# Side-chain swaps in an antibody Fv against adenylosuccinate lyase

Target, adenylosuccinate lyase from an unclassified Luteimonas, possibly a single domain: MPHRNLDTLFAAWEGELVLLFEAKPGIEEFWQHWHEREAVIERLVTPELAAFADAAFDRLLTLAEAHGYGRRPRRTATDQTADTAATPPAPNTPSTR

Starting Fv: VH: QVQLVQSGAEVKKPGASVKVSCKAFGYFSKFDLGHWVRQAPGQGLEWVGWIFPNVGKTNYAQKFQGRVTMTRDTSISTAYMELSRLRSDDTAVYYCARSTLFILAFDIWGQGTMVTVSS VL: DIQMTQSPSSVSASVGDRVTIACRASESVVDYLNWYQQRPGKAPQLLIYAADNLQSGVPSRFSGSGSGTDFTLTINSLQPEDFATYYCQQGSINSSTFGGGTKLEIK

Backbone model:
């Protein structure tokens, strides 16, 4: 069934997350990446795949918590509950003091 | 601005190894990946693998597993690709290229290094 | 591995023409699909990333569309400098795959 394609996307995303953890992103950078990937994958989630996708998201959230990115989005409510009041950095803008 | 500059052309015999360098100039992020892509004469593009210079982690296309090694020297902003047990069908231009972890598209490319393998 | 199939393998066109190049993935890549231009003797250059985002400095006559498995690169009002080979690429941290290329030649 279509689990195979969704498995591939989750495996690729987990690979990105492992590298991202090693690079130690700020909270805003991490959750920006997460939300972008989550939105992409959710476009492929059908009613038949919902339980599978929820379990895979939960597994990756647990992995993120283990690396210091504690966030508990609710699957039936707004999943984008802000962790802190940090502002995302502007793309390609040099930091100034 | 940002650019990637590669080492010069190489001529090798079958069974030898080659090591190509790719030096980065300008600003590169700790999230950047270094990729290697090759192109045999008159052929298309073929991805070889990536290195994550931040920690030295690598991932190779299955075709090259066991023959390719990617390394880096962060003190001189240089990545390396070494290909061993060369054969004639390894003759190609070898490009280095950059992506980020956030956008897996190759937005900066080196000029290419011609590697010729002949007996 | 995800296989990327480009069509046509070559196309002849005149300056001012509209050209469409197709790319099909063997599995869904959602919008992780990028397009490159390669002029003879030169390194490839990124044109479009994530299906439909124009890379900085690329003329607006280039556009991308599609999602999932079927993607299209469109060049409107072809210019002399556009005669080159075009590649699609799926970008995944686990592996990356290029299409076979489409050579755009002057008629």
């Amino acid at each position: 069934m279509p689990h195979r394609n969704l498995d591939t996307l989750f495996a690729a995303w987990e690979g990105e997350l492992v590298l991202l953890f090693e690079a130690k992103p700020g909270i805003e950078e991490f959750w920006q990446h997460w939300h972008e990937r989550e939105a992409v994958i959710e476009r492929l989630v059908t009613p038949e795949l919902a339980a599978f996708a929820d379990a895979a998201f939960d597994r990756l959230l647990t992995l993120a918590e283990a690396h210091g990115y504690g966030r508990r989005p609710r699957r039936t409510a707004t999943d984008q509950t802000a962790d802190t009041a940090a502002t995302p950095p502007a793309p390609n803008t040099p930091s100034t003091r | 601005q940002v650019q990637l500059v590669q080492s010069g052309a190489e001529v090798k015999k079958p069974g030898a190894s080659v090591k190509v360098s790719c030096k980065a100039f300008g600003y590169f992020s700790k999230f950047d990946l270094g990729h290697w892509v090759r192109q045999a004469p008159g052929q298309g593009l073929e991805w070889v693998g990536w290195i994550f210079p931040n920690v030295g982690k690598t991932n190779y296309a299955q075709k090259f597993q066991g023959r390719v090694t990617m390394t880096r020297d962060t003190s001189i902003s240089t990545a390396y690709m070494e290909l061993s047990r060369l054969r004639s069908d390894d003759t190609a231009v070898y490009y280095c290229a950059r992506s980020t972890l956030f956008i897996l598209a190759f937005d900066i490319w080196g000029q290419g290094t011609m590697v010729t393998v002949s007996s | 591995d995800i296989q990327m199939t480009q069509s046509p393998s070559s196309v002849s066109a005149s300056v001012g023409d509209r050209v469409t190049i197709a790319c099909r993935a063997s599995e869904s890549v959602v919008d992780y699909l990028n397009w490159y231009q390669q002029r003879p003797g030169k390194a490839p250059q990124l044109l479009i990333y994530a299906a439909d985002n124009l890379q900085s400095g690329v003329p607006s006559r280039f556009s991308g569309s599609g999602s999932g498995t079927d993607f299209t690169l469109t060049i409107n009002s072809l210019q002399p400098e556009d005669f080159a080979t075009y590649y699609c690429q799926q970008g995944s941290i686990n592996s990356s795959t290029f299409g076979g290329g489409t050579k755009l030649e002057i008629k």

The modelled site is mostly helical. Target L19, L20 and A23 form a nonpolar patch covered by heavy F31 (CDR-H1), heavy W50 and F52 (CDR-H2), and heavy L101 and F102 (CDR-H3). Beside it, target E22 pairs with heavy K57. The light chain reaches target V40, R43 and L44 through CDR-L1, and target A12 and its helical neighbours through CDR-L3.

All structures and outcomes here are computed, not measured. Numbering is sequential along each chain. Each trial alters the working design, the best so far, and is judged against it.

Trial 1. Heavy F52L + heavy F102Y reduces predicted target engagement. The original rings lie against target L19 and A23, and target L20 and H33, respectively. Losing the first ring or adding a hydroxyl to the second may disturb that fit, but the variant cannot be placed reliably.

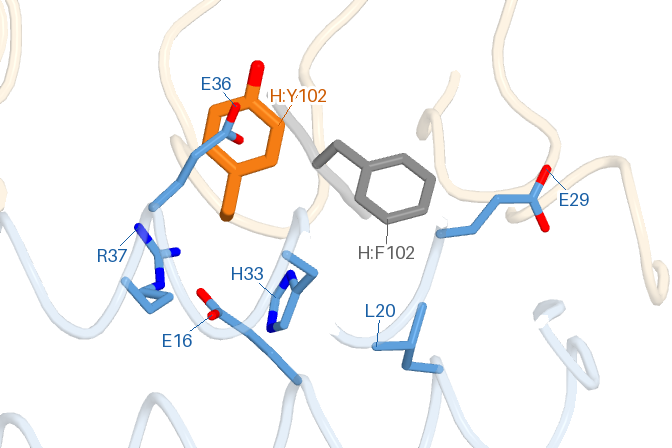
Heavy F102Y near target L20 and H33, with the old side chain gray, the new one orange and target residues blue. In every panel, a dashed line is a polar contact in that particular model; the description keeps to bonds found in a majority of the models.

Trial 2. The effect of heavy F52L + heavy L101E on predicted binding is negative. Heavy L101 ordinarily covers target L19 and L20, where a carboxylate would probably shed water without finding a partner. No dependable structure emerges, and either swap could be responsible.

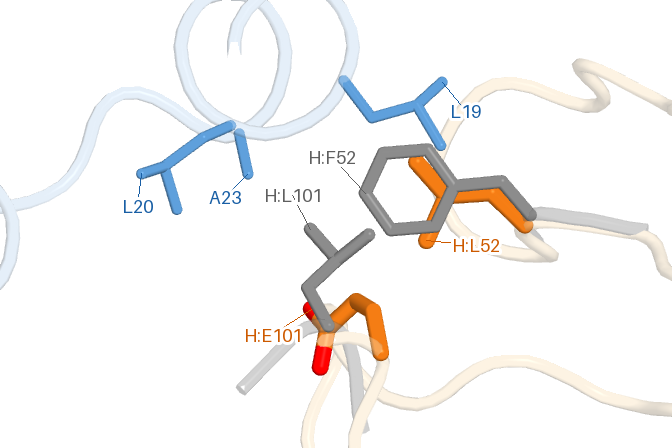
Heavy F52L + heavy L101E overlaid on the earlier pose, with target L19, L20 and A23.

Trial 3. The complex bearing heavy L101R + heavy F102I is predicted to be looser. Both original CDR-H3 residues touch target L20. A charge beside that leucine and the loss of a ring against target H33 are plausible costs, although the new geometry is uncertain.

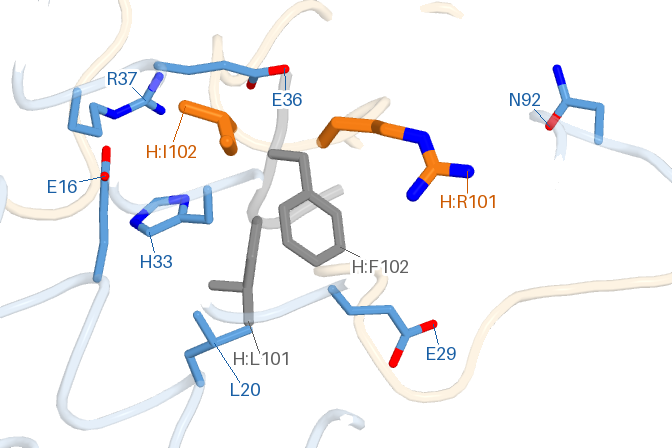
Heavy L101R + heavy F102I overlaid on the earlier pose, with target E16, L20 and H33.

Trial 4. With heavy F31I + heavy L33R applied, binding is expected to weaken. Heavy F31 spans target L20, A23, P25 and E29, while heavy L33 grazes target L19. Isoleucine offers less surface and arginine brings charge toward the nonpolar patch, but no reliable pose shows which matters. The starting Fv remains the working design.

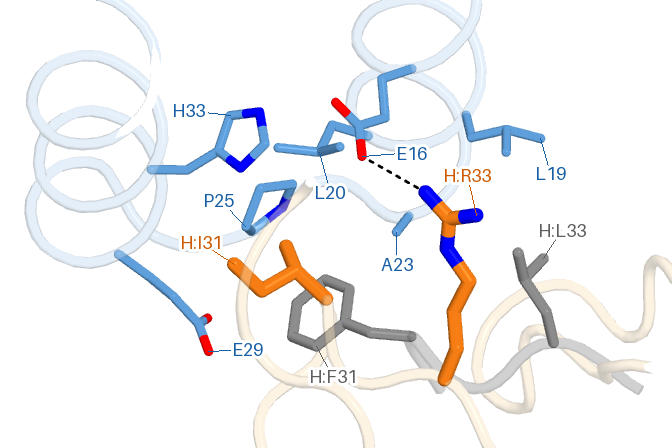
Heavy F31I + heavy L33R near target L19, L20, A23 and P25.

Trial 5. The heavy L101M + light V30A variant shows improved predicted binding and becomes the working design. Methionine keeps the contacts with target L19 and L20. The Fv shifts, and light position 30 leaves target V40 and L44 for target L9. Light E27 gains a hydrogen bond to target T8, and heavy I103 and D107 reach target P91 and N92. This trial alone cannot divide the credit.

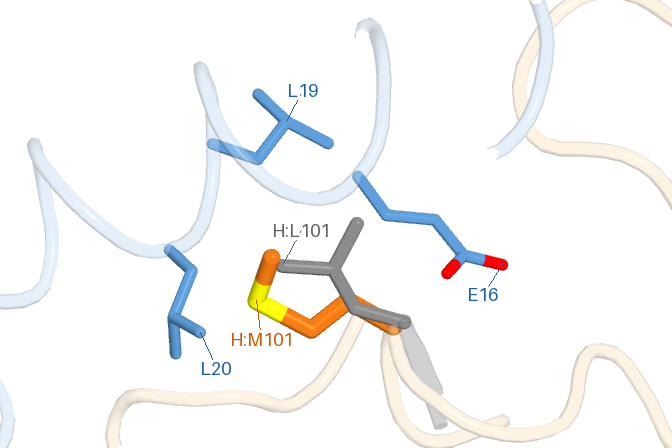
Heavy L101M beside target E16, L19 and L20.

Trial 6. Light N94S leaves predicted engagement comparable and is not kept. The CDR-L3 asparagine only brushes target A11 and A12, and serine makes no lasting contact, so there is apparently little to lose.

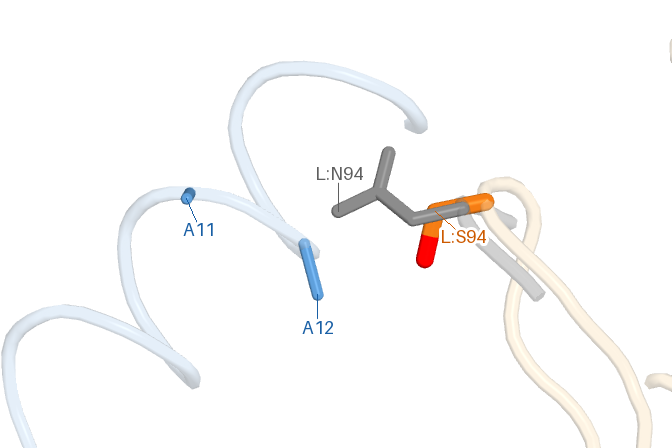
Light N94S near target A11 and A12.

Trial 7. The computed effect of heavy K30Y + light D31L on binding is neutral. Heavy K30 gives up a hydrogen bond to the backbone of target A23, and light D31 a salt bridge with target R43. Their replacements make only glancing contact. As the Fv shifts, heavy F102 moves from target L20 and H33 to R37 and V40, and light S28 hydrogen-bonds to target N5. These gains may offset the losses, and neither swap is kept.

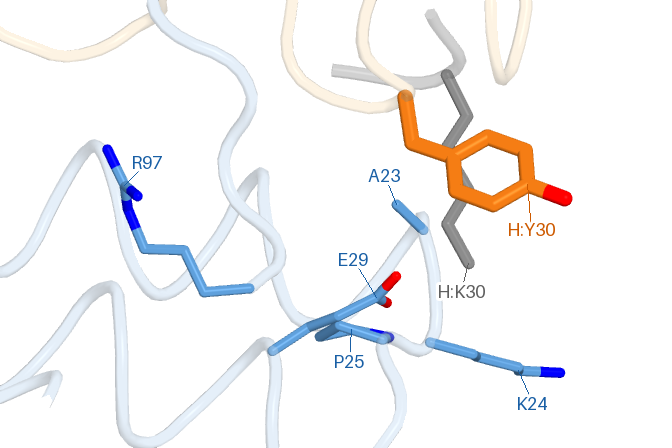
Heavy K30Y near target A23, K24 and E29.

Trial 8. The complex bearing heavy V55Y is predicted to be far looser, and the swap is dropped. The CDR-H2 valine sits just within reach of target E22. A large ring may not fit there, though the variant has no trustworthy pose in which to check for crowding.

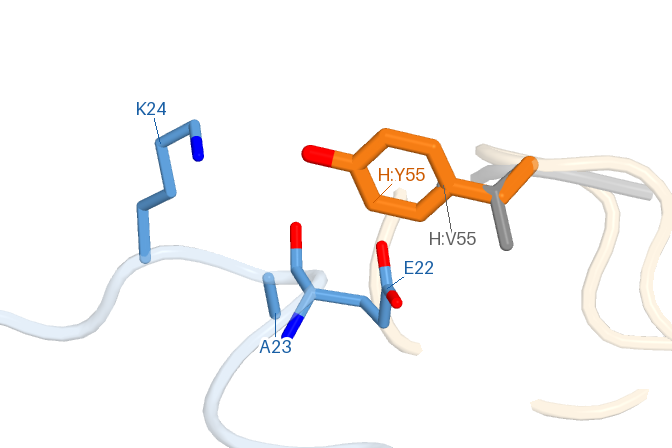
Heavy V55Y overlaid on the earlier pose, with target E22, A23 and K24.

Trial 9. With heavy M101L applied, predicted binding is greatly enhanced, and the swap is carried forward. Leucine covers target L19 and L20 as methionine does, and its backbone now hydrogen-bonds to target R37. Heavy K57, heavy F102 and light I93 gain contacts with target L19, E29 and A12, respectively. The contacts with target P91 and N92 disappear, as does the hydrogen bond from light Y32 to target R37. The branched, less flexible leucine may seat the loop better. The working design now differs from the start only by light V30A, which isolates that swap as beneficial.

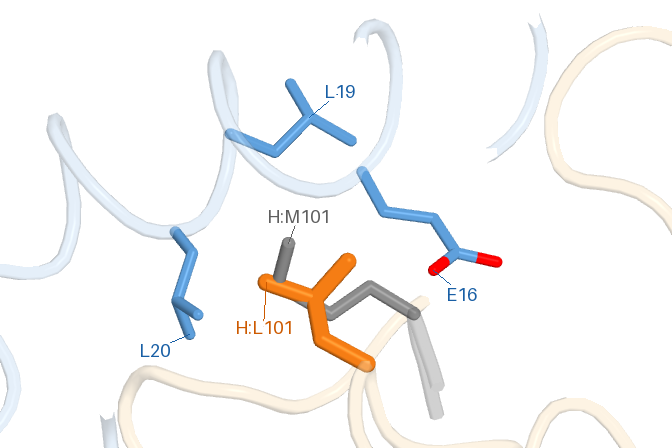
Heavy M101L beside target E16, L19 and L20.

Trial 10. The heavy F31L + light V29I variant shows sharply reduced predicted binding and is set aside. Leucine retains target L20 and E29 but misses A23 and P25. The pose shifts, breaking the hydrogen bonds from heavy K30 to target K24 and from heavy L101 to target R37. Light position 29 skims target L9 before and after, so the lost ring is the likelier cause, though it is not tested alone.

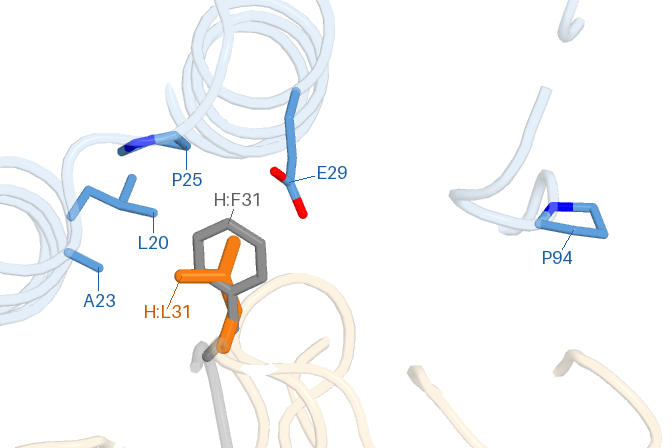
Heavy F31L among target L20, A23, P25 and E29.

Trial 11. Heavy V55S + heavy K57Y improves predicted engagement, and both swaps enter the working design. Serine rests against target E22, as valine does. Tyrosine keeps the lysine's contact with target L19 and adds packing and a hydrogen bond with target E22, its ring and hydroxyl matching this boundary between nonpolar and charged surface. Heavy N54 gains contact with target A23, while light Y32 loses its packing against target R37.

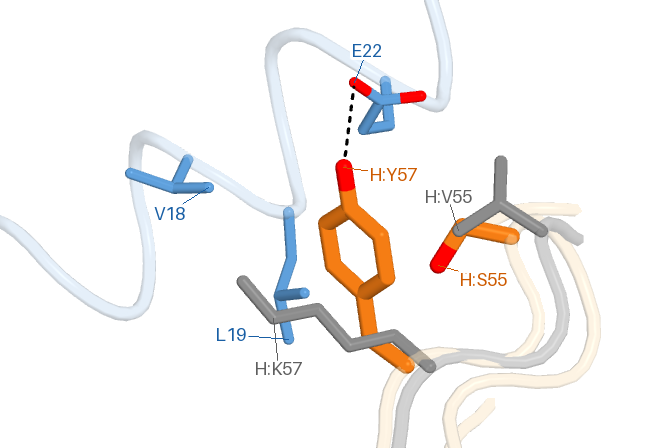
Heavy V55S + heavy K57Y beside target V18, L19 and E22.

Trial 12. The effect of heavy Y57K on predicted binding is neutral, so tyrosine stays. Lysine also lies along target L19 and E22, replacing the hydrogen bond with a salt bridge. Heavy S55 switches from packing to hydrogen bonding with target E22, and heavy L104 meets target E16. Since either residue serves at heavy position 57, the preceding gain probably owes more to the serine.

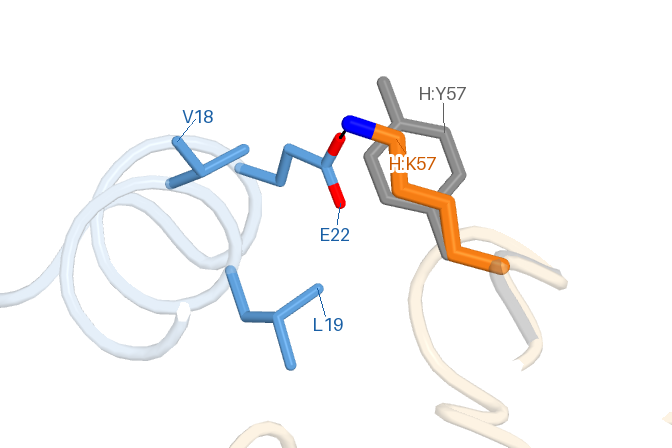
Heavy Y57K beside target V18, L19 and E22.

Trial 13. The complex bearing heavy K30E + heavy F31W is predicted to be much looser. Heavy K30 hydrogen-bonds to the backbone of target A23 and K24, where a helix ends. Exposed carbonyls at such an end generally suit lysine and repel glutamate, and tryptophan may overfill the space of heavy F31. Both explanations are tentative, as no reliable pose is found.

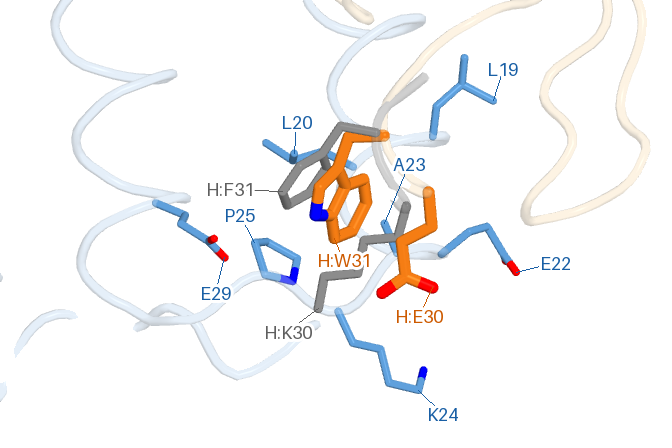
Heavy K30E + heavy F31W overlaid on the earlier pose, with target A23, K24, P25 and E29.

Trial 14. With heavy K30Y applied alone, binding is expected to fall steeply. The variant cannot be placed with confidence, perhaps because tyrosine fails to replace the lysine's bonds to the backbone of target A23 and K24. The same swap is tolerated in trial 7, but in an earlier design, with light D31L and a shifted pose. Its cost therefore seems to depend on context.

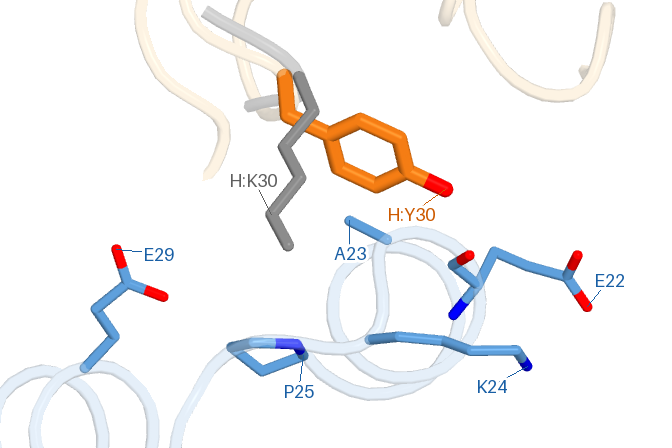
Heavy K30Y overlaid on the earlier pose, with target A23, K24 and P25.

Trial 15. The heavy L33I + heavy F52L variant shows greatly reduced predicted binding. Heavy position 33 loses its faint contact with target L19, while heavy L52 still reaches that residue. Heavy N54 and S55 lose their packing against target A23 and E22, suggesting that the ring helps position CDR-H2. Every variant containing heavy F52L fares worse, although each carries a second swap.

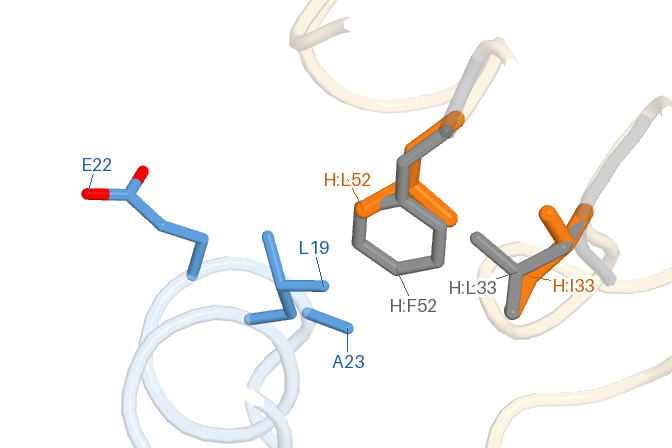
Heavy L33I + heavy F52L near target L19, E22 and A23.

Trial 16. Heavy S55N lowers predicted engagement. Serine sits against target E22, whereas asparagine only grazes target L19 and E22. Heavy Y57 loses both its packing and its hydrogen bond with target E22, and heavy F102 parts from target E29. Together with the valine and tyrosine results, this suggests that small size matters more here than polarity alone.

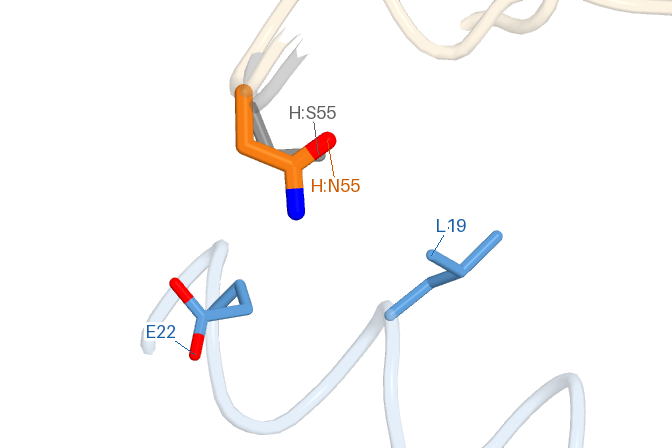
Heavy S55N beside target L19 and E22.

Trial 17. The computed effect of heavy N54S + light N94T on binding is neutral, and the working design stands. Serine loses the contact with target A23, which heavy F52 picks up, and threonine keeps only a marginal contact with target A12. Heavy F102 also leaves target E29. Both asparagines appear to be peripheral.

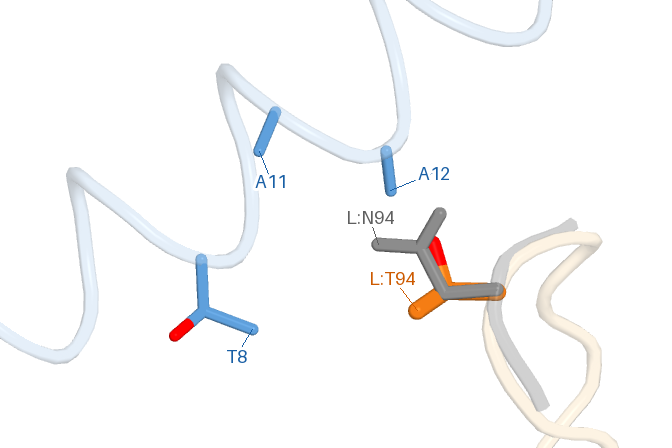
Light N94T near target T8, A11 and A12.

The best design overall is that of trial 11, carrying heavy V55S + heavy K57Y + light V30A. Its predicted binding is far better than that of the start, and its interface is modelled with confidence.

Final Fv: VH: QVQLVQSGAEVKKPGASVKVSCKAFGYFSKFDLGHWVRQAPGQGLEWVGWIFPNSGYTNYAQKFQGRVTMTRDTSISTAYMELSRLRSDDTAVYYCARSTLFILAFDIWGQGTMVTVSS VL: DIQMTQSPSSVSASVGDRVTIACRASESVADYLNWYQQRPGKAPQLLIYAADNLQSGVPSRFSGSGSGTDFTLTINSLQPEDFATYYCQQGSINSSTFGGGTKLEIK

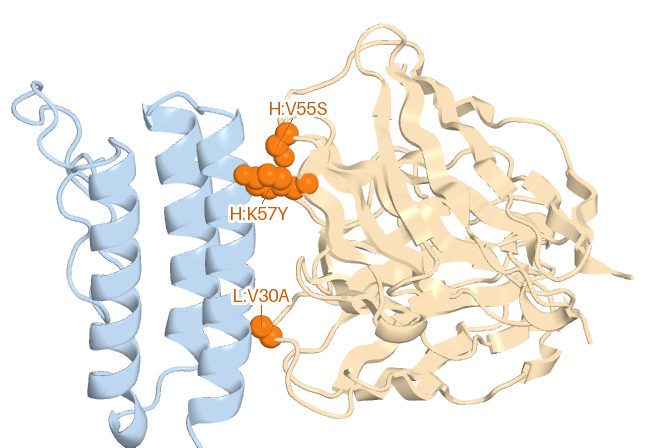
The final complex, with the target pale blue, the binder pale orange and side chains that differ from the start as orange spheres.

The predictions favor nonpolar cover over target L19, L20 and A23, supplied by heavy F31, W50, F52, L101 and F102 and by light I93. Leucine is clearly preferred to methionine at heavy position 101. The case for the phenylalanines rests on paired swaps, and that for heavy W50 and light I93 on contacts alone.

Around this core, they favor heavy K30 against the target backbone at A23 and K24, a small serine at heavy position 55, and tyrosine or lysine at heavy position 57 to span target L19 and E22. Alanine is preferred to valine at light position 30, near target L9, in a pose where light E27 and D31 pair with target R4 and R43. Heavy position 54 and light position 94 tolerate the small polar replacements tried. The changes to avoid, by these predictions, are charge in the nonpolar core, replacement of its phenylalanines, loss of heavy K30 and added bulk at heavy position 55.